# A nanobody against an aldolase/citrate lyase family protein

A tyrosine on one of the target's β-strands lies against the CDR3 loop of the starting nanobody, with aliphatic side chains and an arginine nearby. The target is an aldolase/citrate lyase family protein from Micrococcales, possibly just one domain of it.

Target sequence: MAFCPADRPERYGKAAERADVVILDLEDAVAQDAKHQARQWVGESALDPARTLVRVNAADSPHFAEDLAMVRTSGYTKVMLPKAEDPRVLAELEGLRVYALIETARG

Starting nanobody: QVQLQESGGGLVQAGGSLRLSCTVSGRIDDAKIIGWFRQAAGKGREFVAAMLVRYGSTYHTDSVKGRFTISKDSAKNTMYLQMNSLKPEDTAVYYCAHDNTDLIPLNADDYDNWGQGTQVTVSS

Nothing here is measured: the structures are models, and every effect on binding is a computed judgement of the modelled interface. Residues are numbered sequentially along each chain, not by an antibody scheme. All mutations are in the binder, and target residues are identified as such. Each design is built on, and compared with, the best one so far, called the baseline.

## CDR3 position 103

In CDR3, L103 rests against target M1, L53 and Y99. Is L103V predicted to weaken or strengthen the association? It weakens it greatly, and no reliable binding arrangement emerges. Valine is shorter and branches next to the backbone, so it probably fills this hydrophobic patch poorly.

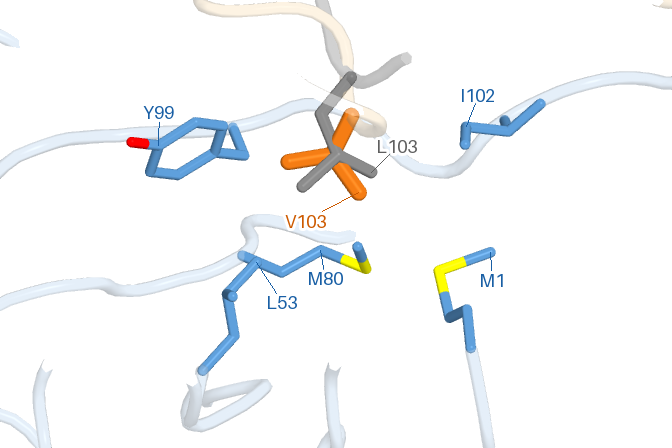
L103V beside target M1, L53, M80, Y99 and I102, with the old side chain gray, the new one orange and target residues blue. Each close-up shows one of several predicted models, with close polar atoms joined by dashes; only those that persist from model to model count as bonds in the text.

Does L103K, replacing the same leucine, show enhanced predicted affinity over the baseline? No, it is sharply diminished, and the binder's placement is again uncertain. Lysine has the reach, but likely puts a charge among nonpolar groups that cannot compensate for its lost water.

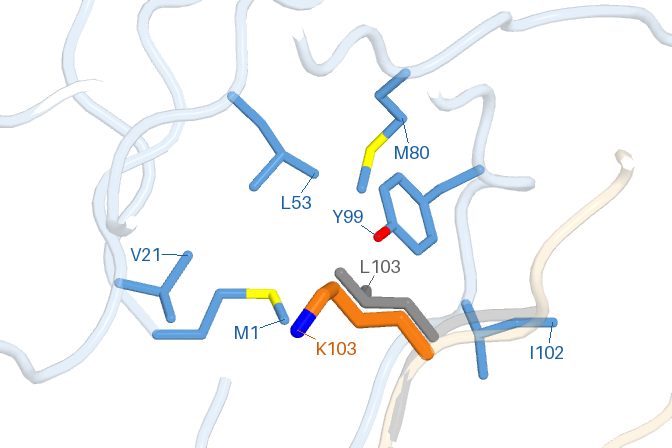
L103K with target M1, L53, M80 and Y99.

Would L103I, which sets leucine's isomer against those target residues, leave the target bound more firmly in the model? No, far less firmly, with no convincing complex. Size and hydrophobicity are preserved, so the position of the branch appears to matter.

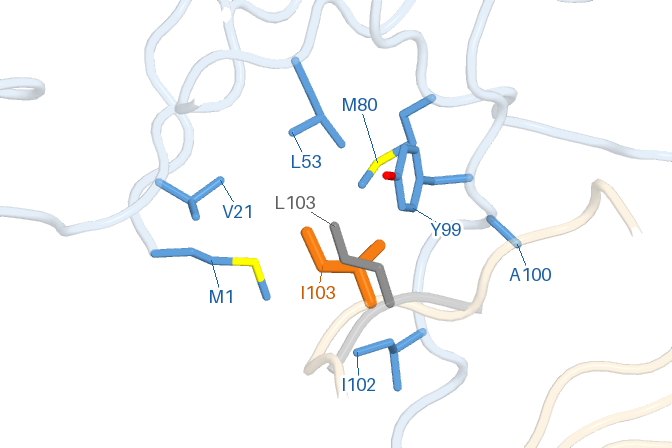
L103I with target M1, L53, M80 and Y99.

## CDR1 and the middle of CDR3

I33, in CDR1, has no lasting contact with the target. Does I33V weaken or strengthen predicted binding? It strengthens it and joins the baseline. The valine makes no lasting contact either, and binder N107 loses its hydrogen bond to the backbone of target L96, so the contacts leave the gain unexplained.

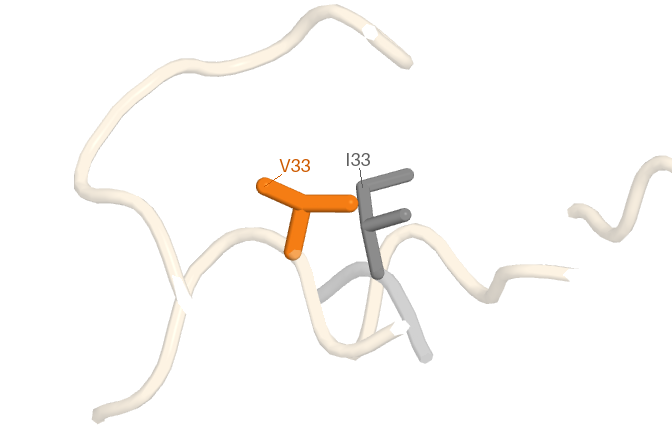
I33V, with no target residue near enough to draw.

T101, in CDR3, likewise makes no stable contact. Is affinity expected to rise with T101S? No, it is comparable, and the baseline stays. Serine only grazes target Y99, and the missing methyl group seems to matter little.

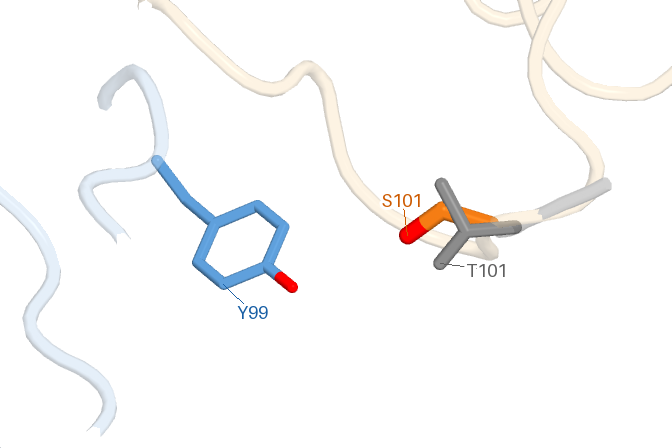
T101S near target Y99.

P105, in CDR3, lies against target Y99. Does P105L give a firmer modelled hold? No, a far looser one, and the binder cannot be placed with confidence. Proline both suits an aromatic surface and restricts the backbone, and leucine probably cannot keep the loop in the same shape.

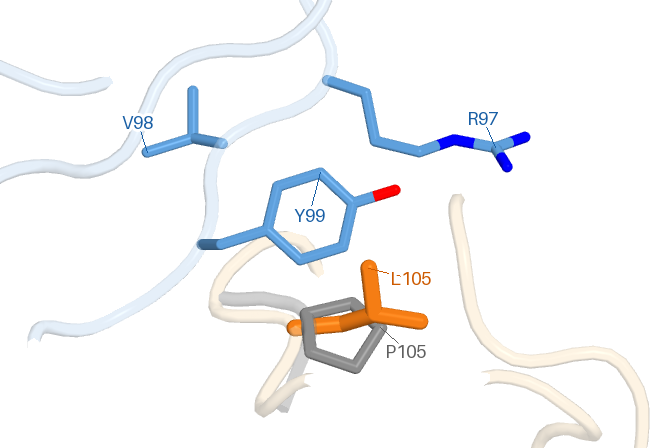
P105L with target R97, V98 and Y99.

## CDR2 and the far side of CDR3

In CDR2, Y55 brushes target R106 and G107, while V53 and the CDR3 residue D112 have no regular contacts. Does V53W+Y55K+D112S weaken or strengthen the computed association? It strengthens it, and all three are carried forward. None of the new side chains stays in touch with the target, but binder N107 gains a hydrogen bond to the backbone of target V98. The benefit may be indirect and cannot be assigned to one mutation.

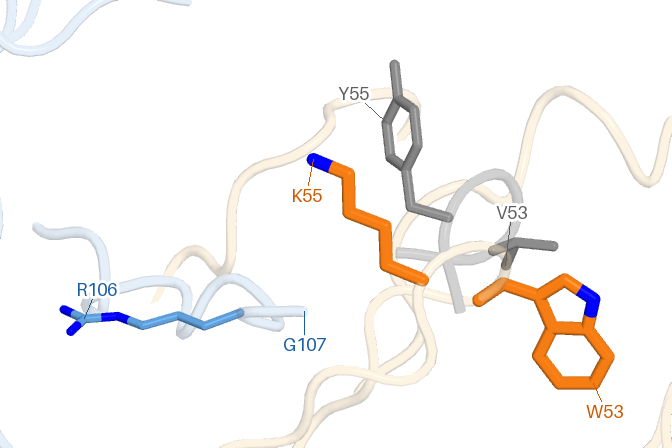
Y55K and V53W, with target R106 and G107.

D109, in CDR3, has no consistent partner on the target. Does D109S enhance predicted affinity? No, it is comparable, so the aspartate stays. Serine finds no partner either. Binder Y59 gains a hydrogen bond to the backbone of target A84 while N107 loses its bond to target V98, changes that may offset each other.

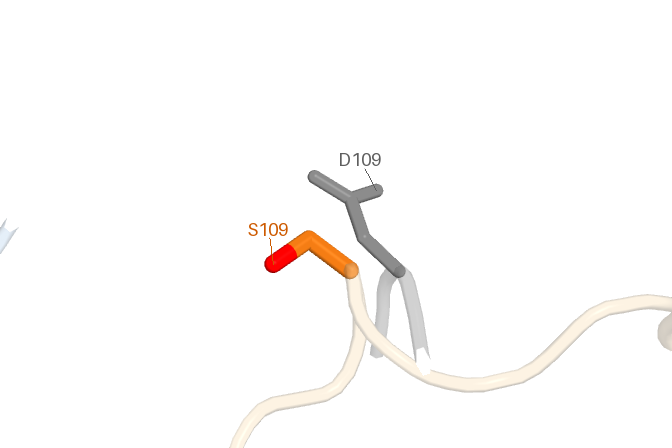
D109S, with no target residue within drawing range.

In CDR2, S57 hydrogen-bonds to the backbone of target E103. In CDR3, L106 nestles among target L90, V98, Y99 and A100, and both its backbone and N107 bond to the V98 backbone. Is the target predicted to be held more firmly with S57H+L106Y+N107V? No, far less firmly. Histidine keeps the E103 bond and meets target I102. Tyrosine keeps the V98 bond and adds one to the backbone of target A84, but leaves L90, while valine loses contact. Binder D62 also nears the like-charged target E85. These costs plausibly outweigh the additions, though no single mutation can be blamed.

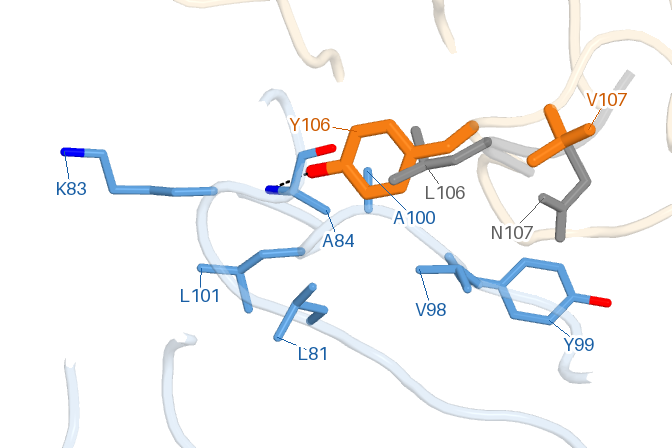
L106Y and N107V with target A84, V98, Y99 and A100.

L52, in CDR2, touches target I102, while D99 and T101 in CDR3 lack stable contacts. Does L52A+D99G+T101S weaken or strengthen modelled binding? It strengthens it and becomes the baseline. Alanine still reaches I102, glycine has no partner and serine skims target Y99. Binder L103 now also meets target M80 and L101, and framework S63 meets target P87, although L106 loses target A100 and D110 lies less closely against target R97. Smaller side chains may let the loops settle around L103. T101S alone was neutral earlier, but the contributions here cannot be separated.

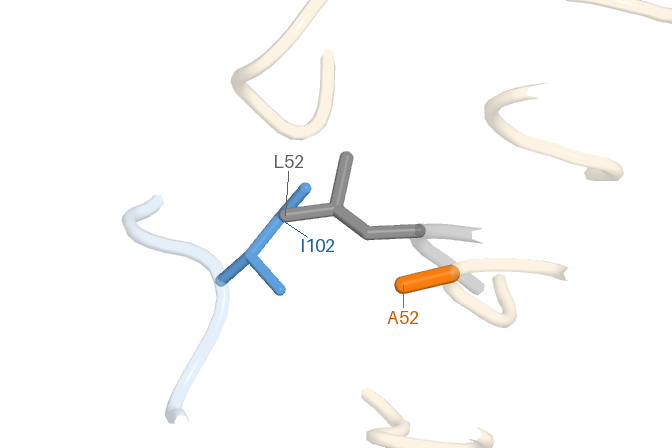
L52A beside target I102.

## Around the target's loops and strand

Y59, in CDR2, covers target A84 and A100 and hydrogen-bonds to the backbone of target K83. V33 grazes target I102, and G56 has no lasting contact. Does V33T+G56T+Y59Q show enhanced predicted affinity? No, it is diminished. Neither threonine engages the target, and glutamine only brushes target E103. Binder S63 and L103 also lose target P87 and L101, respectively. Losing the aromatic ring and its hydroxyl is a likely cause, though Y59Q is not tested alone.

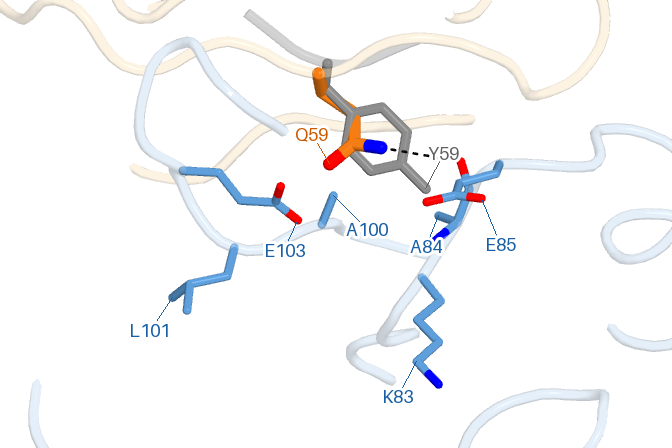
Y59Q with target K83, A84, A100 and E103.

L103 now touches target M1, L53, M80, Y99 and L101, with P105 against Y99 and L106 against L90, V98 and Y99. Would L103V+P105K+L106Y bind more firmly in the model? No, far less firmly, with no dependable arrangement. L103V was very damaging alone on the starting design and may suffice here, obscuring what the other two do.

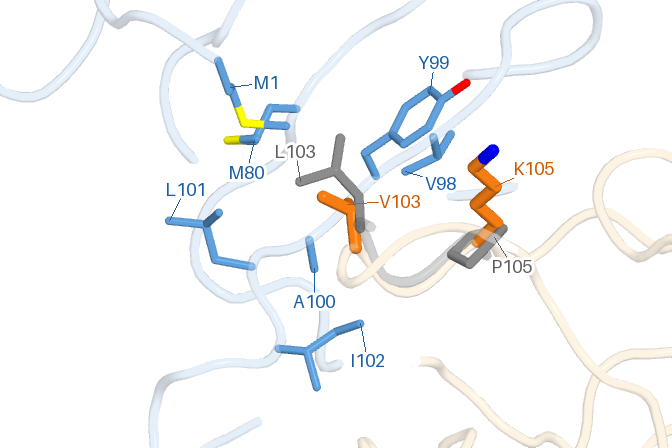
L103V and P105K with target M1, M80, V98 and Y99.

G56, in CDR2, makes no stable contact. Does G56Y weaken or strengthen the predicted association? It does neither, and glycine stays. The new ring finds no partner, although binder Y59 gains contact with target K83. The position seems to have room for bulk but little use for it.

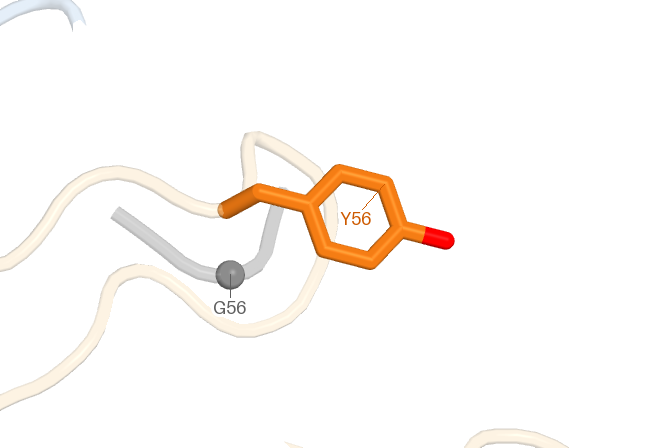
G56Y, with no target residue close enough to show.

S57 touches target I102 and E103 and bonds to the E103 backbone, its neighbour T58 has no regular contact, and L106 meets target L90, V98 and Y99. Does S57I+T58I+L106I enhance computed affinity? No, it is diminished, and the binder shifts. I57 retains only I102, I58 stays unengaged, and I106 adds target A84, E85 and A100. Binder K55 gains a salt bridge to target D20, and Y59 trades target A84 for E85, while A52 loses I102 and D62 loses E85. The new contacts apparently fail to repay the lost hydrogen bond and displaced packing, but the mutations are not separated.

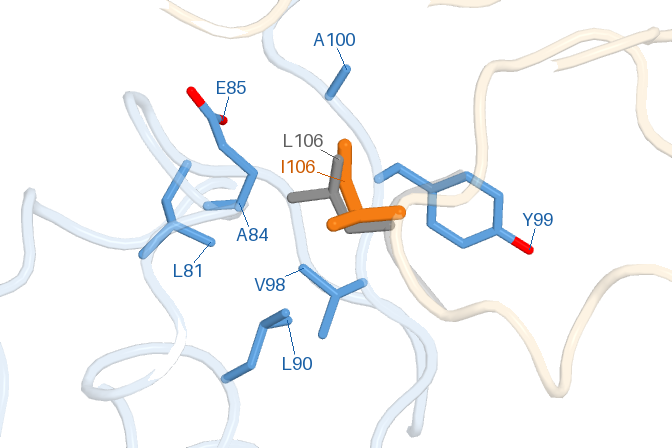
L106I with target A84, E85, L90, V98, Y99 and A100.

## CDR3 along the target strand

D110 forms a salt bridge with target R97. Is the target expected to be bound more firmly with D110Y? No, far less firmly. Tyrosine lies against the arginine but cannot balance its charge, the likely main cost. Binder A52, S57 and S63 also lose interactions, and D62 approaches the like-charged target E85.

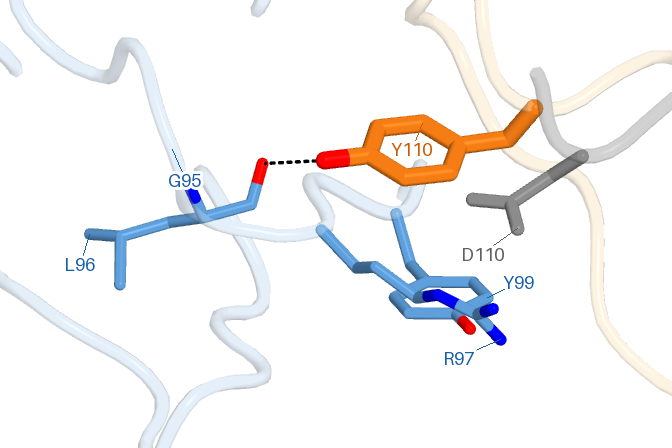
D110Y with target L96, R97 and Y99.

With L103 now reaching target M80 and L101 as well as M1, L53 and Y99, does L103I weaken or strengthen this baseline's predicted binding? It weakens it greatly. This time the complex can be interpreted: isoleucine keeps M1, M80 and Y99 but misses L53 and L101, and binder I104 stops packing against target A100. Branching next to the backbone probably both spoils the fit and disturbs the loop.

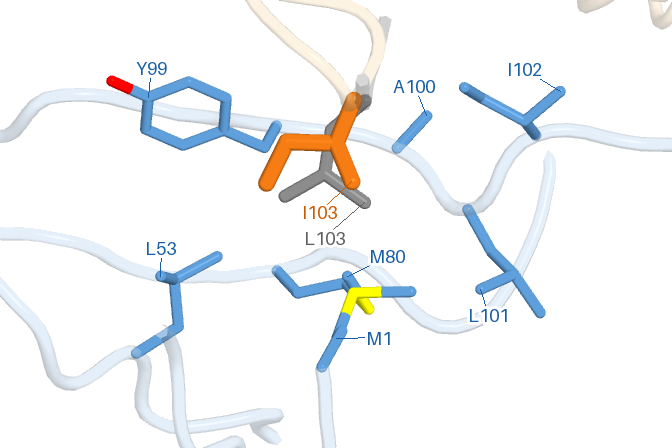
L103I with target M1, L53, M80, Y99 and L101.

N107 hydrogen-bonds to the backbone of target V98. Does N107E show enhanced predicted affinity? No, it is sharply diminished. Glutamate touches V98 without making the bond. Earlier designs lose an N107 hydrogen bond without harm, so the greater cost may be placing a longer, charged side chain beside a nonpolar residue.

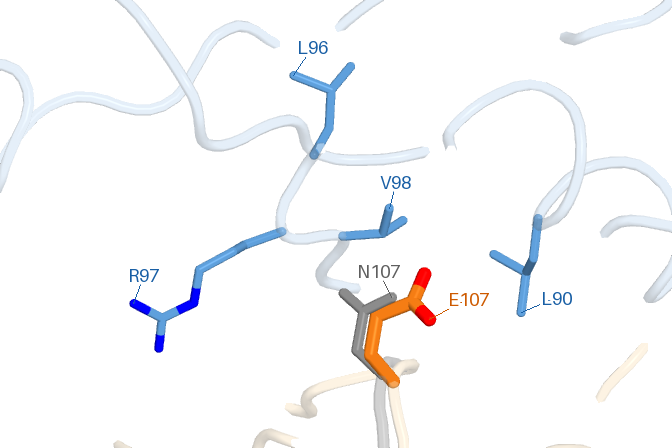
N107E with target L90, L96, R97 and V98.

S101 skims target Y99, P105 rests against it, and L106 meets target L90, V98 and Y99. Does S101N+P105E+L106A give a firmer modelled hold? No, a far weaker one, with no trustworthy placement. Removing the proline and shrinking the leucine probably strips away both loop rigidity and hydrophobic surface, though their shares are unknown.

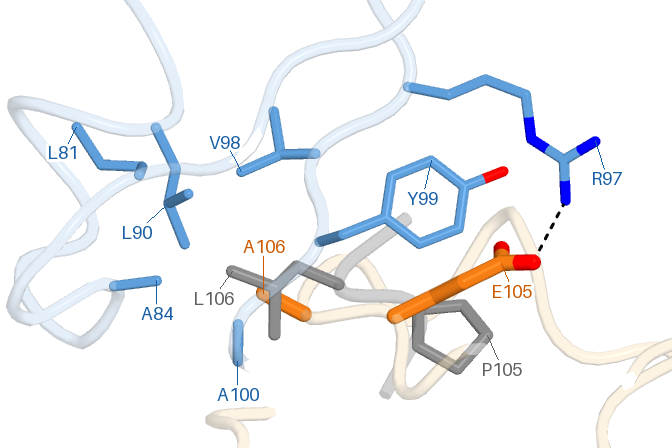
L106A and P105E with target L90, R97, V98 and Y99.

## What this target wants from a binder

The best design carries I33V+L52A+V53W+Y55K+D99G+T101S+D112S. It has a confidently modelled interface and is predicted to bind far better than the starting nanobody.

Its sequence: QVQLQESGGGLVQAGGSLRLSCTVSGRIDDAKVIGWFRQAAGKGREFVAAMAWRKGSTYHTDSVKGRFTISKDSAKNTMYLQMNSLKPEDTAVYYCAHGNSDLIPLNADDYSNWGQGTQVTVSS

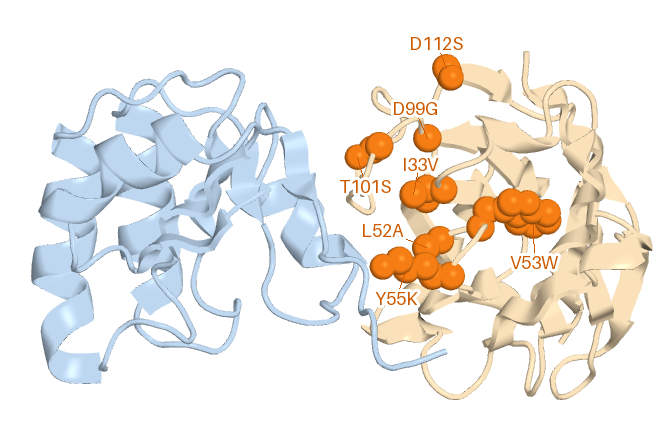
The final complex, with the target pale blue, the binder pale orange and side chains that differ from the start as orange spheres.

The predictions favor a CDR3 that runs along the target's strand, with the backbones of binder I104 and L106 hydrogen-bonded to target A100 and V98. Single mutations support leucine at 103 for the hydrophobic patch, proline at 105 against target Y99, asparagine at 107 beside target V98, and aspartate at 110 opposite target R97.

Evidence from combined mutations is weaker, but favors leucine at 106 near target L90, tyrosine at 59 over target A84 and A100, and serine at 57 bonded to the target E103 backbone. Framework T61, D62 and S63 complete the modelled interface around target E85 and P87.

The predicted gains come from positions with little or no target contact and from a combination that shrinks residue 52. The predictions favor exploring that periphery while avoiding β-branching or charge at 103, replacement of the proline at 105, glutamate at 107 and loss of the negative charge at 110.